The target is Phage associated protein, from Pseudomonadota.

Target sequence: MQVLLGEDFKRALKNYPKEDRRKIAEFIAHVQQNGLSGLPGRNKSSDNVPADDPQWLEKVRFAQRHNLWHYHIGIPKYNGGRYGDLTSAYILHYTLCDGFIKIIGFDRHPPFILPDIPK

Starting nanobody, numbered sequentially along the chain: AVQLQASGGGFVQPGGSLRLSCAASGFTDSISVMGWFRQAPGKEREFVSAIVLYIDYAYYADSVKGRFTISRDNSKNTVYLQMNSLRAEDTATYYCAAANLIYVGRINLKDVDYWGQGTQVTVSS

Structure prediction before any mutation:
Amino acid sequence: MQVLLGEDFKRALKNYPKEDRRKIAEFIAHVQQNGLSGLPGRNKSSDNVPADDPQWLEKVRFAQRHNLWHYHIGIPKYNGGRYGDLTSAYILHYTLCDGFIKIIGFDRHPPFILPDIPK
Amino acid sequence: AVQLQASGGGFVQPGGSLRLSCAASGFTDSISVMGWFRQAPGKEREFVSAIVLYIDYAYYADSVKGRFTISRDNSKNTVYLQMNSLRAEDTATYYCAAANLIYVGRINLKDVDYWGQGTQVTVSS
């Protein structure tokens, strides 16, 4: 599966610690070799908005319109769960397309905040 | 603009080693990847190796995997190609290349934004 980087995300990578960039590189290599199968962390559509979110419908529509997903990247570490559903303080935001993903953000989770979609 | 200055070519016997260097100057923030192509006489220029600058991740042509290593220094303005276990088929002019890619991977020849001048590598008994 091909991996693309959003322009803003690509610029922000310069400022990330070496260990975080290494884990991001490992995720990219995994997706290129295996697609989205066999990932240790939780990987979910971002349309799975908490039921009590006051912007629930707006966020569901936005996530579905852009095919927006998020992945628990194990940064700073995995905090628990089972393989395939491990959680971490930081996630990657990406759009899922036919034959590729585009990584567009890197944020704490919670809170449940959707990223802007770059052009 | 980005200027690329390559060096380190030479003559070496089969099984020998060489280290190529490429120094980038100018608006280096405009590039996401640096790497190496090579061209033997009468052949098309082919991808050798690249390093994605923002994540320090390397890609190699199958013909050089395990023998060549691309790296960069902490200043991120210079990349190196360590070439070990050199063979006659590695004889070529080596060109440093740079690009601003939207994808992660090896550099497609058509997507190169900047070229350095070539440095000759000759592997001969």

All structures here, and all verdicts on whether binding rises, falls or holds, are computed rather than measured.

## Round 1

Q: What do Y54E, Y59N and G105T do to the starting nanobody?

A: Computed binding goes down sharply. Originally, Tyr54 in the binder's CDR2 loop rests against the target's Lys10, Leu13 and Lys14. Tyr59 hydrogen-bonds to target Gln32, which Gly105 only grazes. The variant has no reliable pose, so the damage cannot be traced to one swap.

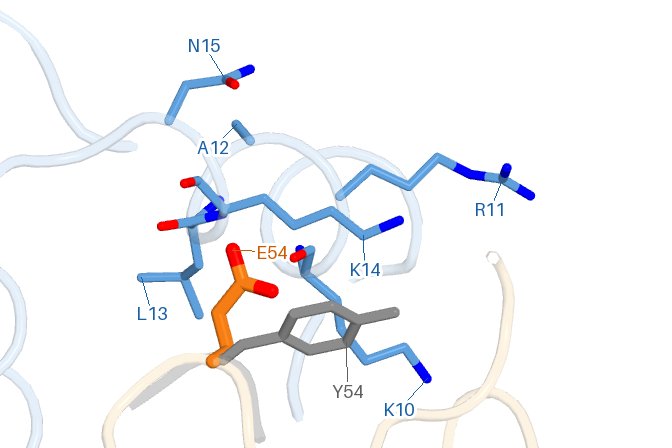
Y54E overlaid on the earlier pose near target Lys10, Leu13 and Lys14, with the old side chain gray, the new one orange and target residues blue. Only one of the repeated predictions is pictured each time, with dashes for its possible hydrogen bonds; the discussion ignores those that don't recur across predictions.

## Round 2

Q: How does the starting design fare with I55W, Y57H and N100D?

A: It badly underperforms in silico. Ile55 had nonpolar contacts with the target's Leu13 and Ala25, Tyr57 touched target Ala29, and Asn100 in CDR3 hydrogen-bonded to target Lys10. No convincing complex emerges afterward. Tryptophan may be too bulky for position 55, though the other swaps could also contribute.

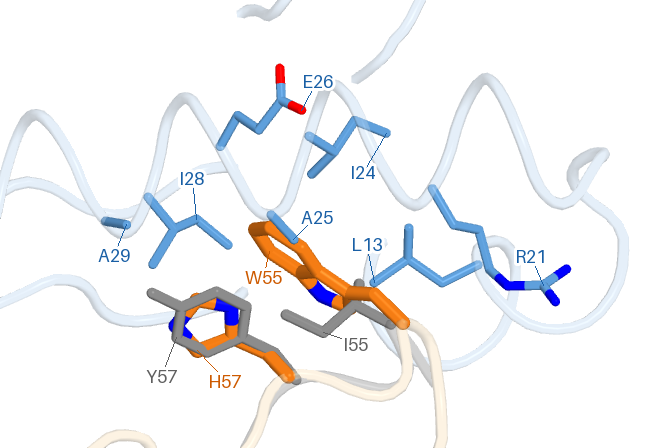
I55W and Y57H overlaid on the earlier pose, beside target Leu13, Ala25 and Ala29.

## Round 3

Q: What about Y54Q, I55K and N100W?

A: The predicted effect is strongly negative, and the starting design stays. Tyr54 and Ile55 both leaned on target Leu13, and their replacements cannot be placed with confidence. Burying a charged lysine there would plausibly be costly, but that swap is not tested alone.

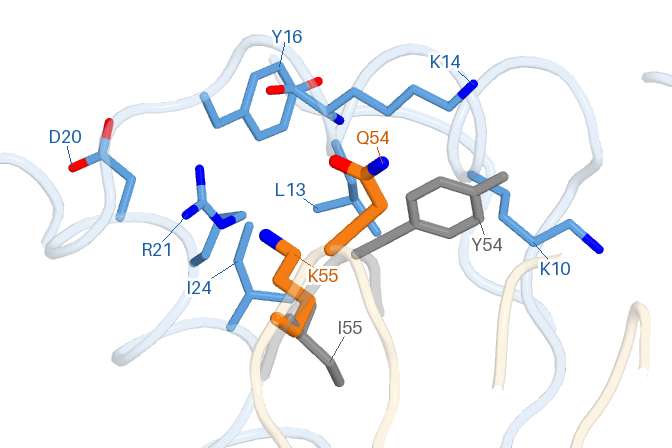
Y54Q and I55K overlaid on the earlier pose, near target Lys10, Leu13 and Arg21.

## Round 4

Q: What happens with Y59N in CDR2 and Y103I in CDR3?

A: Computed binding goes up, making this the best design so far. Asn59 gives up tyrosine's hold on target Gln32, while Ile103 leaves target Leu4 and just brushes Gln32.

The whole binder also shifts. Ile55 now lies against target Arg21 and takes over from Tyr54 in making a backbone hydrogen bond to it. Tyr57 moves from target Ala29 to Arg22, and Asn100 loses its bond to target Lys10. The gain may come from this new seating, since neither new side chain does much directly.

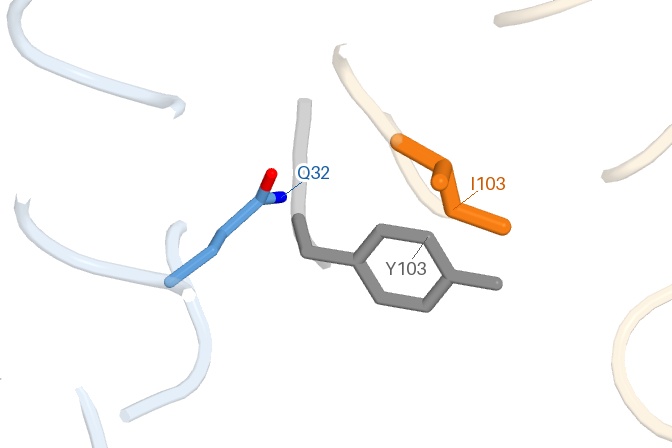
Y103I beside target Gln32, with the two binders superimposed.

## Round 5

Q: With those swaps carried forward, what does Y57L do?

A: It underperforms the best design so far in silico. Tyr57 lay across Arg22 and Ala25 on a target helix, whereas leucine scarcely reaches Ala25. A new contact between binder Ile102 and target Val3 does not compensate. Tyrosine's long, flat side chain probably covers this surface better.

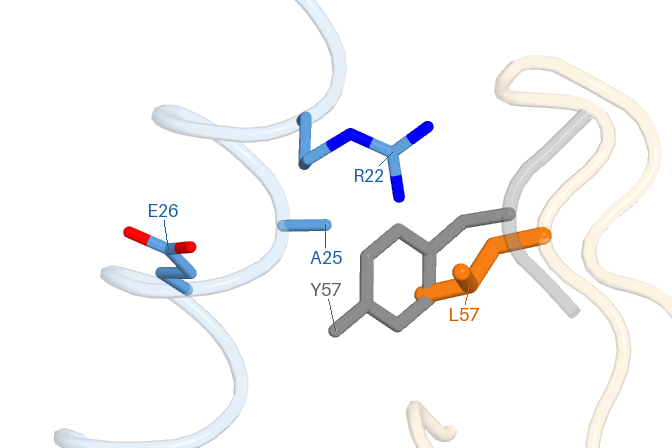
Y57L next to target Arg22, Ala25 and Glu26.

## Round 6

Q: How do I55Y and Y57M work out together?

A: Computed binding falls steeply. Ile55 sat among the target's Leu13, Arg21 and Ala25, with Tyr57 alongside, and the variant finds no dependable pose. An aromatic ring may crowd position 55, as suspected for tryptophan, and losing Tyr57 probably adds to the cost.

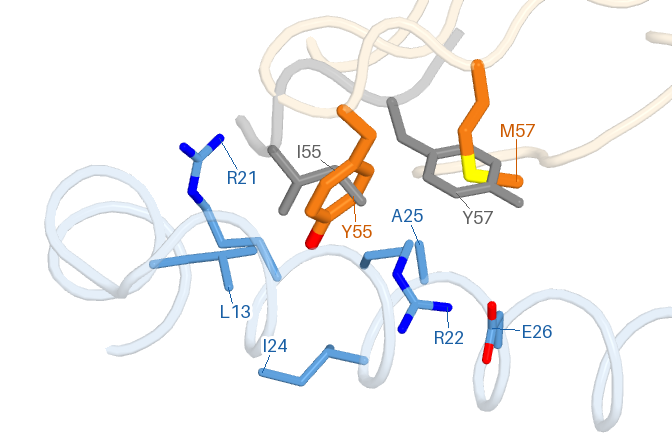
I55Y and Y57M with target Leu13, Arg21, Arg22 and Ala25.

## Round 7

Q: What is the effect of V104S alone, in CDR3?

A: The predicted effect is large and negative. Val104 nestles against the target's Ala25, Ile28 and Ala29, and its backbone hydrogen-bonds to Gln32. With serine, the binder's position becomes uncertain. A small, polar side chain likely suits this greasy patch poorly, because its hydroxyl must shed water for little in return.

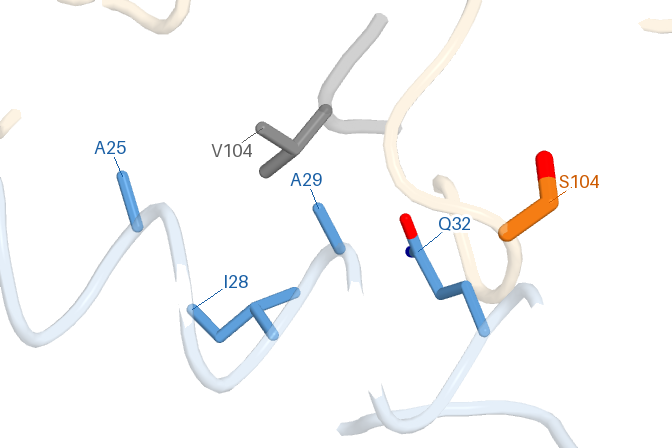
V104S overlaid on the earlier pose, facing target Ala25, Ile28, Ala29 and Gln32.

## Round 8

Q: Where do Y57N, A99S and L101H lead?

A: Computed binding goes down. Asn57 keeps tyrosine's contact with target Ala25 but loses Arg22. His101 settles against target Gln2, which leucine only skimmed, and Ile102 picks up target Val3. Position 99 has no lasting contact either way. The lost coverage of Arg22 echoes Y57L and is a plausible cause.

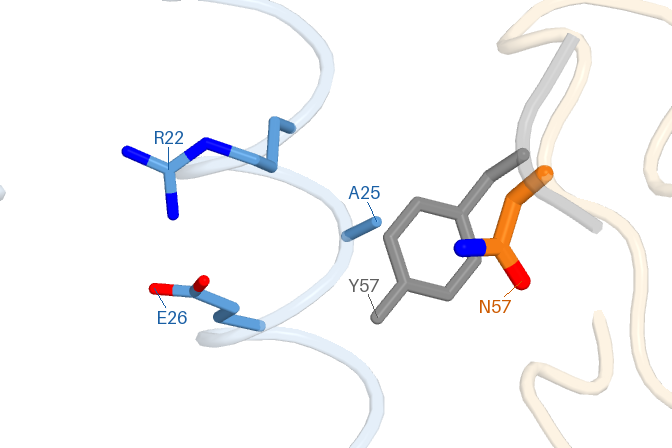
Y57N beside target Arg22, Ala25 and Glu26.

## Round 9

Q: What comes of D29Y in CDR1, combined with L101S and I103N?

A: In silico, the variant underperforms by a wide margin and has no trustworthy pose. The old residues made only glancing contacts: Asp29 with target Lys10, Leu101 with target Gln2 and Leu4, and Ile103 with target Gln32. These do not explain so large a drop.

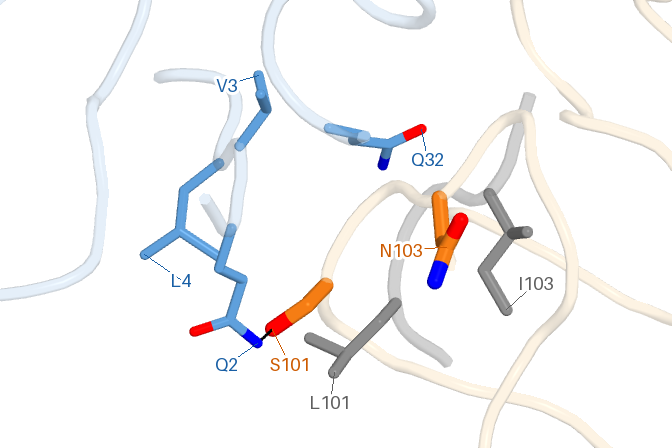
L101S and I103N near target Gln2, Leu4 and Gln32.

## Round 10

Q: How does V104A compare with the best design so far?

A: The predicted effect is negative, though milder than with serine. Alanine retains the contacts with the target's Ala25, Ile28 and Ala29, plus the backbone bond to Gln32. Staying nonpolar seems to preserve the fit, while valine's two extra carbons presumably fill the space better.

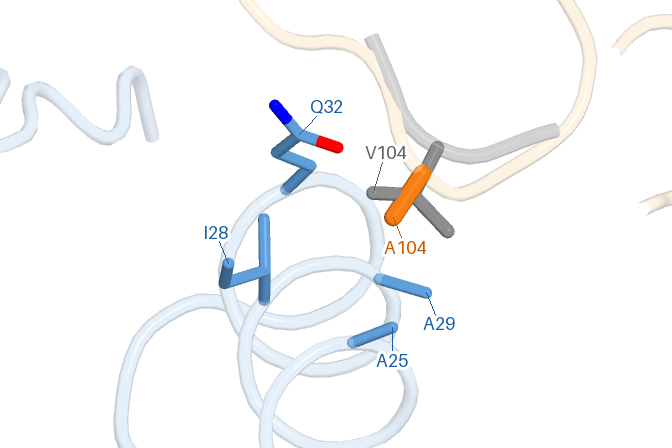
V104A against target Ala25, Ile28, Ala29 and Gln32.

## Round 11

Q: What does I55L, a change of shape at the same size, do?

A: It outperforms the round 4 design in silico and is kept. Leu55 still touches the target's Leu13, Arg21 and Ala25 and now reaches Ile24, although the backbone hydrogen bond to Arg21 disappears. Leucine branches farther from the backbone than isoleucine, which may put its bulk deeper into this hydrophobic site.

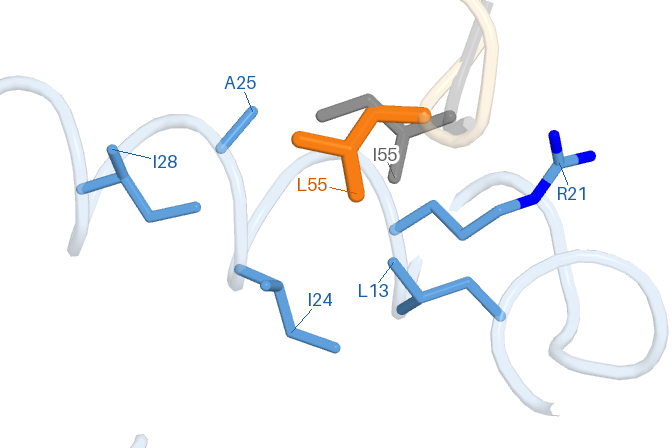
I55L among target Leu13, Arg21, Ile24 and Ala25.

## Round 12

Q: What happens when Y54A, L101K and K110S are added?

A: Computed binding rises, and all three carry forward. Tyr54 touched the target's Leu5, Lys10 and Leu13, but alanine keeps only Lys10. Lys101 grazes target Gln2, much as leucine did, and position 110 has no steady contact before or after. A salt bridge from binder Asp56 to target Arg21 is also lost. These contacts leave the gain unexplained, but the ring at 54 appears dispensable here.

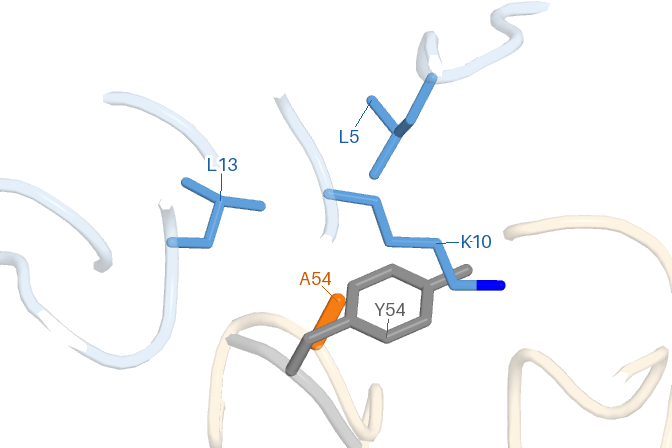
Y54A with target Leu5, Lys10 and Leu13.

## Round 13

Q: How does the design respond to V33T, Y57F and K101R?

A: The predicted effect is negative. Phe57 covers the target's Arg22 and Ala25 as tyrosine did, Arg101 makes fuller contact with target Gln2, and position 33 stays out of the interface. The missing tyrosine hydroxyl could matter, but the contacts offer no clear cause.

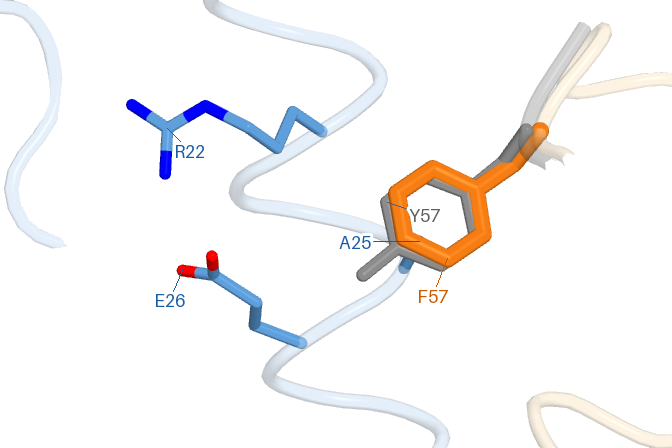
Y57F alongside target Arg22, Ala25 and Glu26.

## Round 14

Q: What about I102L with N59Y and I103Y, which restore two original tyrosines?

A: This combination outperforms the round 12 design in silico and replaces it. Leu102 keeps isoleucine's contact with target Leu5 and its backbone bond to Gln32, and adds target Ile28. Like their predecessors, Tyr59 makes no steady contact and Tyr103 only brushes target Gln32. Extra hydrophobic packing at 102 is a reasonable explanation, though no variant isolates it.

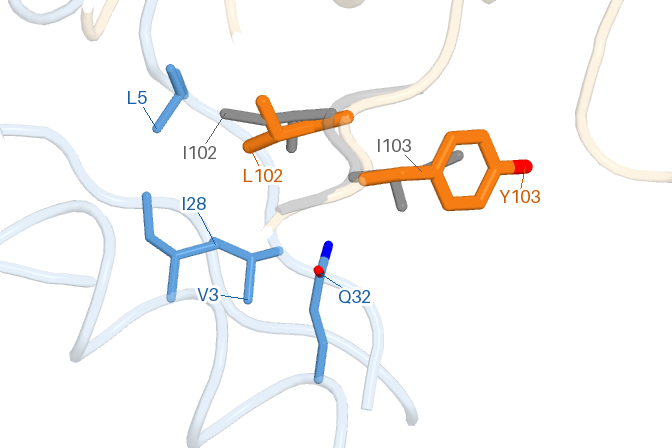
I102L and I103Y near target Val3, Leu5, Ile28 and Gln32.

## Round 15

Q: What if Y57F and K101R are paired with S32R in CDR1?

A: Computed binding drops heavily. Phe57 extends its contacts to the target's Lys18 and Arg21, and Arg101 presses on target Gln2. However, where Ser32 had no lasting contact, Arg32 brings a positive charge close to target Lys10. Repulsion may explain why the loss is larger than in round 13, which shared the other two swaps.

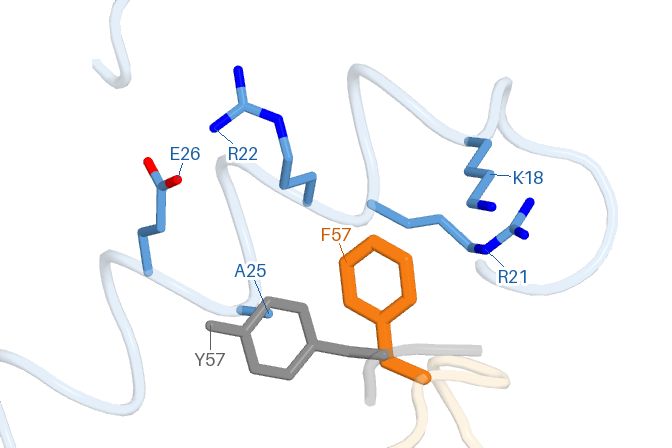
Y57F with target Lys18, Arg21, Arg22 and Ala25.

## What this target wants

The overall best is the round 14 design, with a confident modelled interface and far better predicted binding than the start. Its net swaps are Y54A, I55L, L101K, I102L and K110S.

Final sequence: AVQLQASGGGFVQPGGSLRLSCAASGFTDSISVMGWFRQAPGKEREFVSAIVLALDYAYYADSVKGRFTISRDNSKNTVYLQMNSLRAEDTATYYCAAANKLYVGRINLSDVDYWGQGTQVTVSS

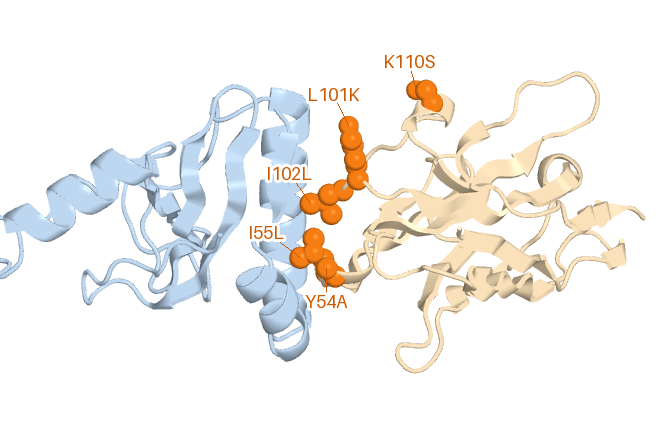
The final complex, with the target pale blue, the binder pale orange and side chains that differ from the start as orange spheres.

The predictions favor medium-sized, nonpolar side chains at the heart of the interface. In CDR2, Leu55 fits against the target's Leu13, Ile24 and Ala25. In CDR3, Leu102 spans target Leu5 and Ile28, Val104 covers target Ala25, Ile28 and Ala29, and both make backbone hydrogen bonds to target Gln32.

Around that core, tyrosine is preferred at binder position 57, over target Arg22 and Ala25, and every variant replacing it underperforms in silico. Asp56 forms a modelled salt bridge with target Lys18, and a small alanine suffices at 54, beside target Lys10.

The predictions argue most directly against a smaller or polar residue at 104 and against giving up Tyr57. With less certainty, because those swaps came in groups, they also disfavor aromatic or positively charged residues at 55 and a positive charge at binder position 32, near target Lys10.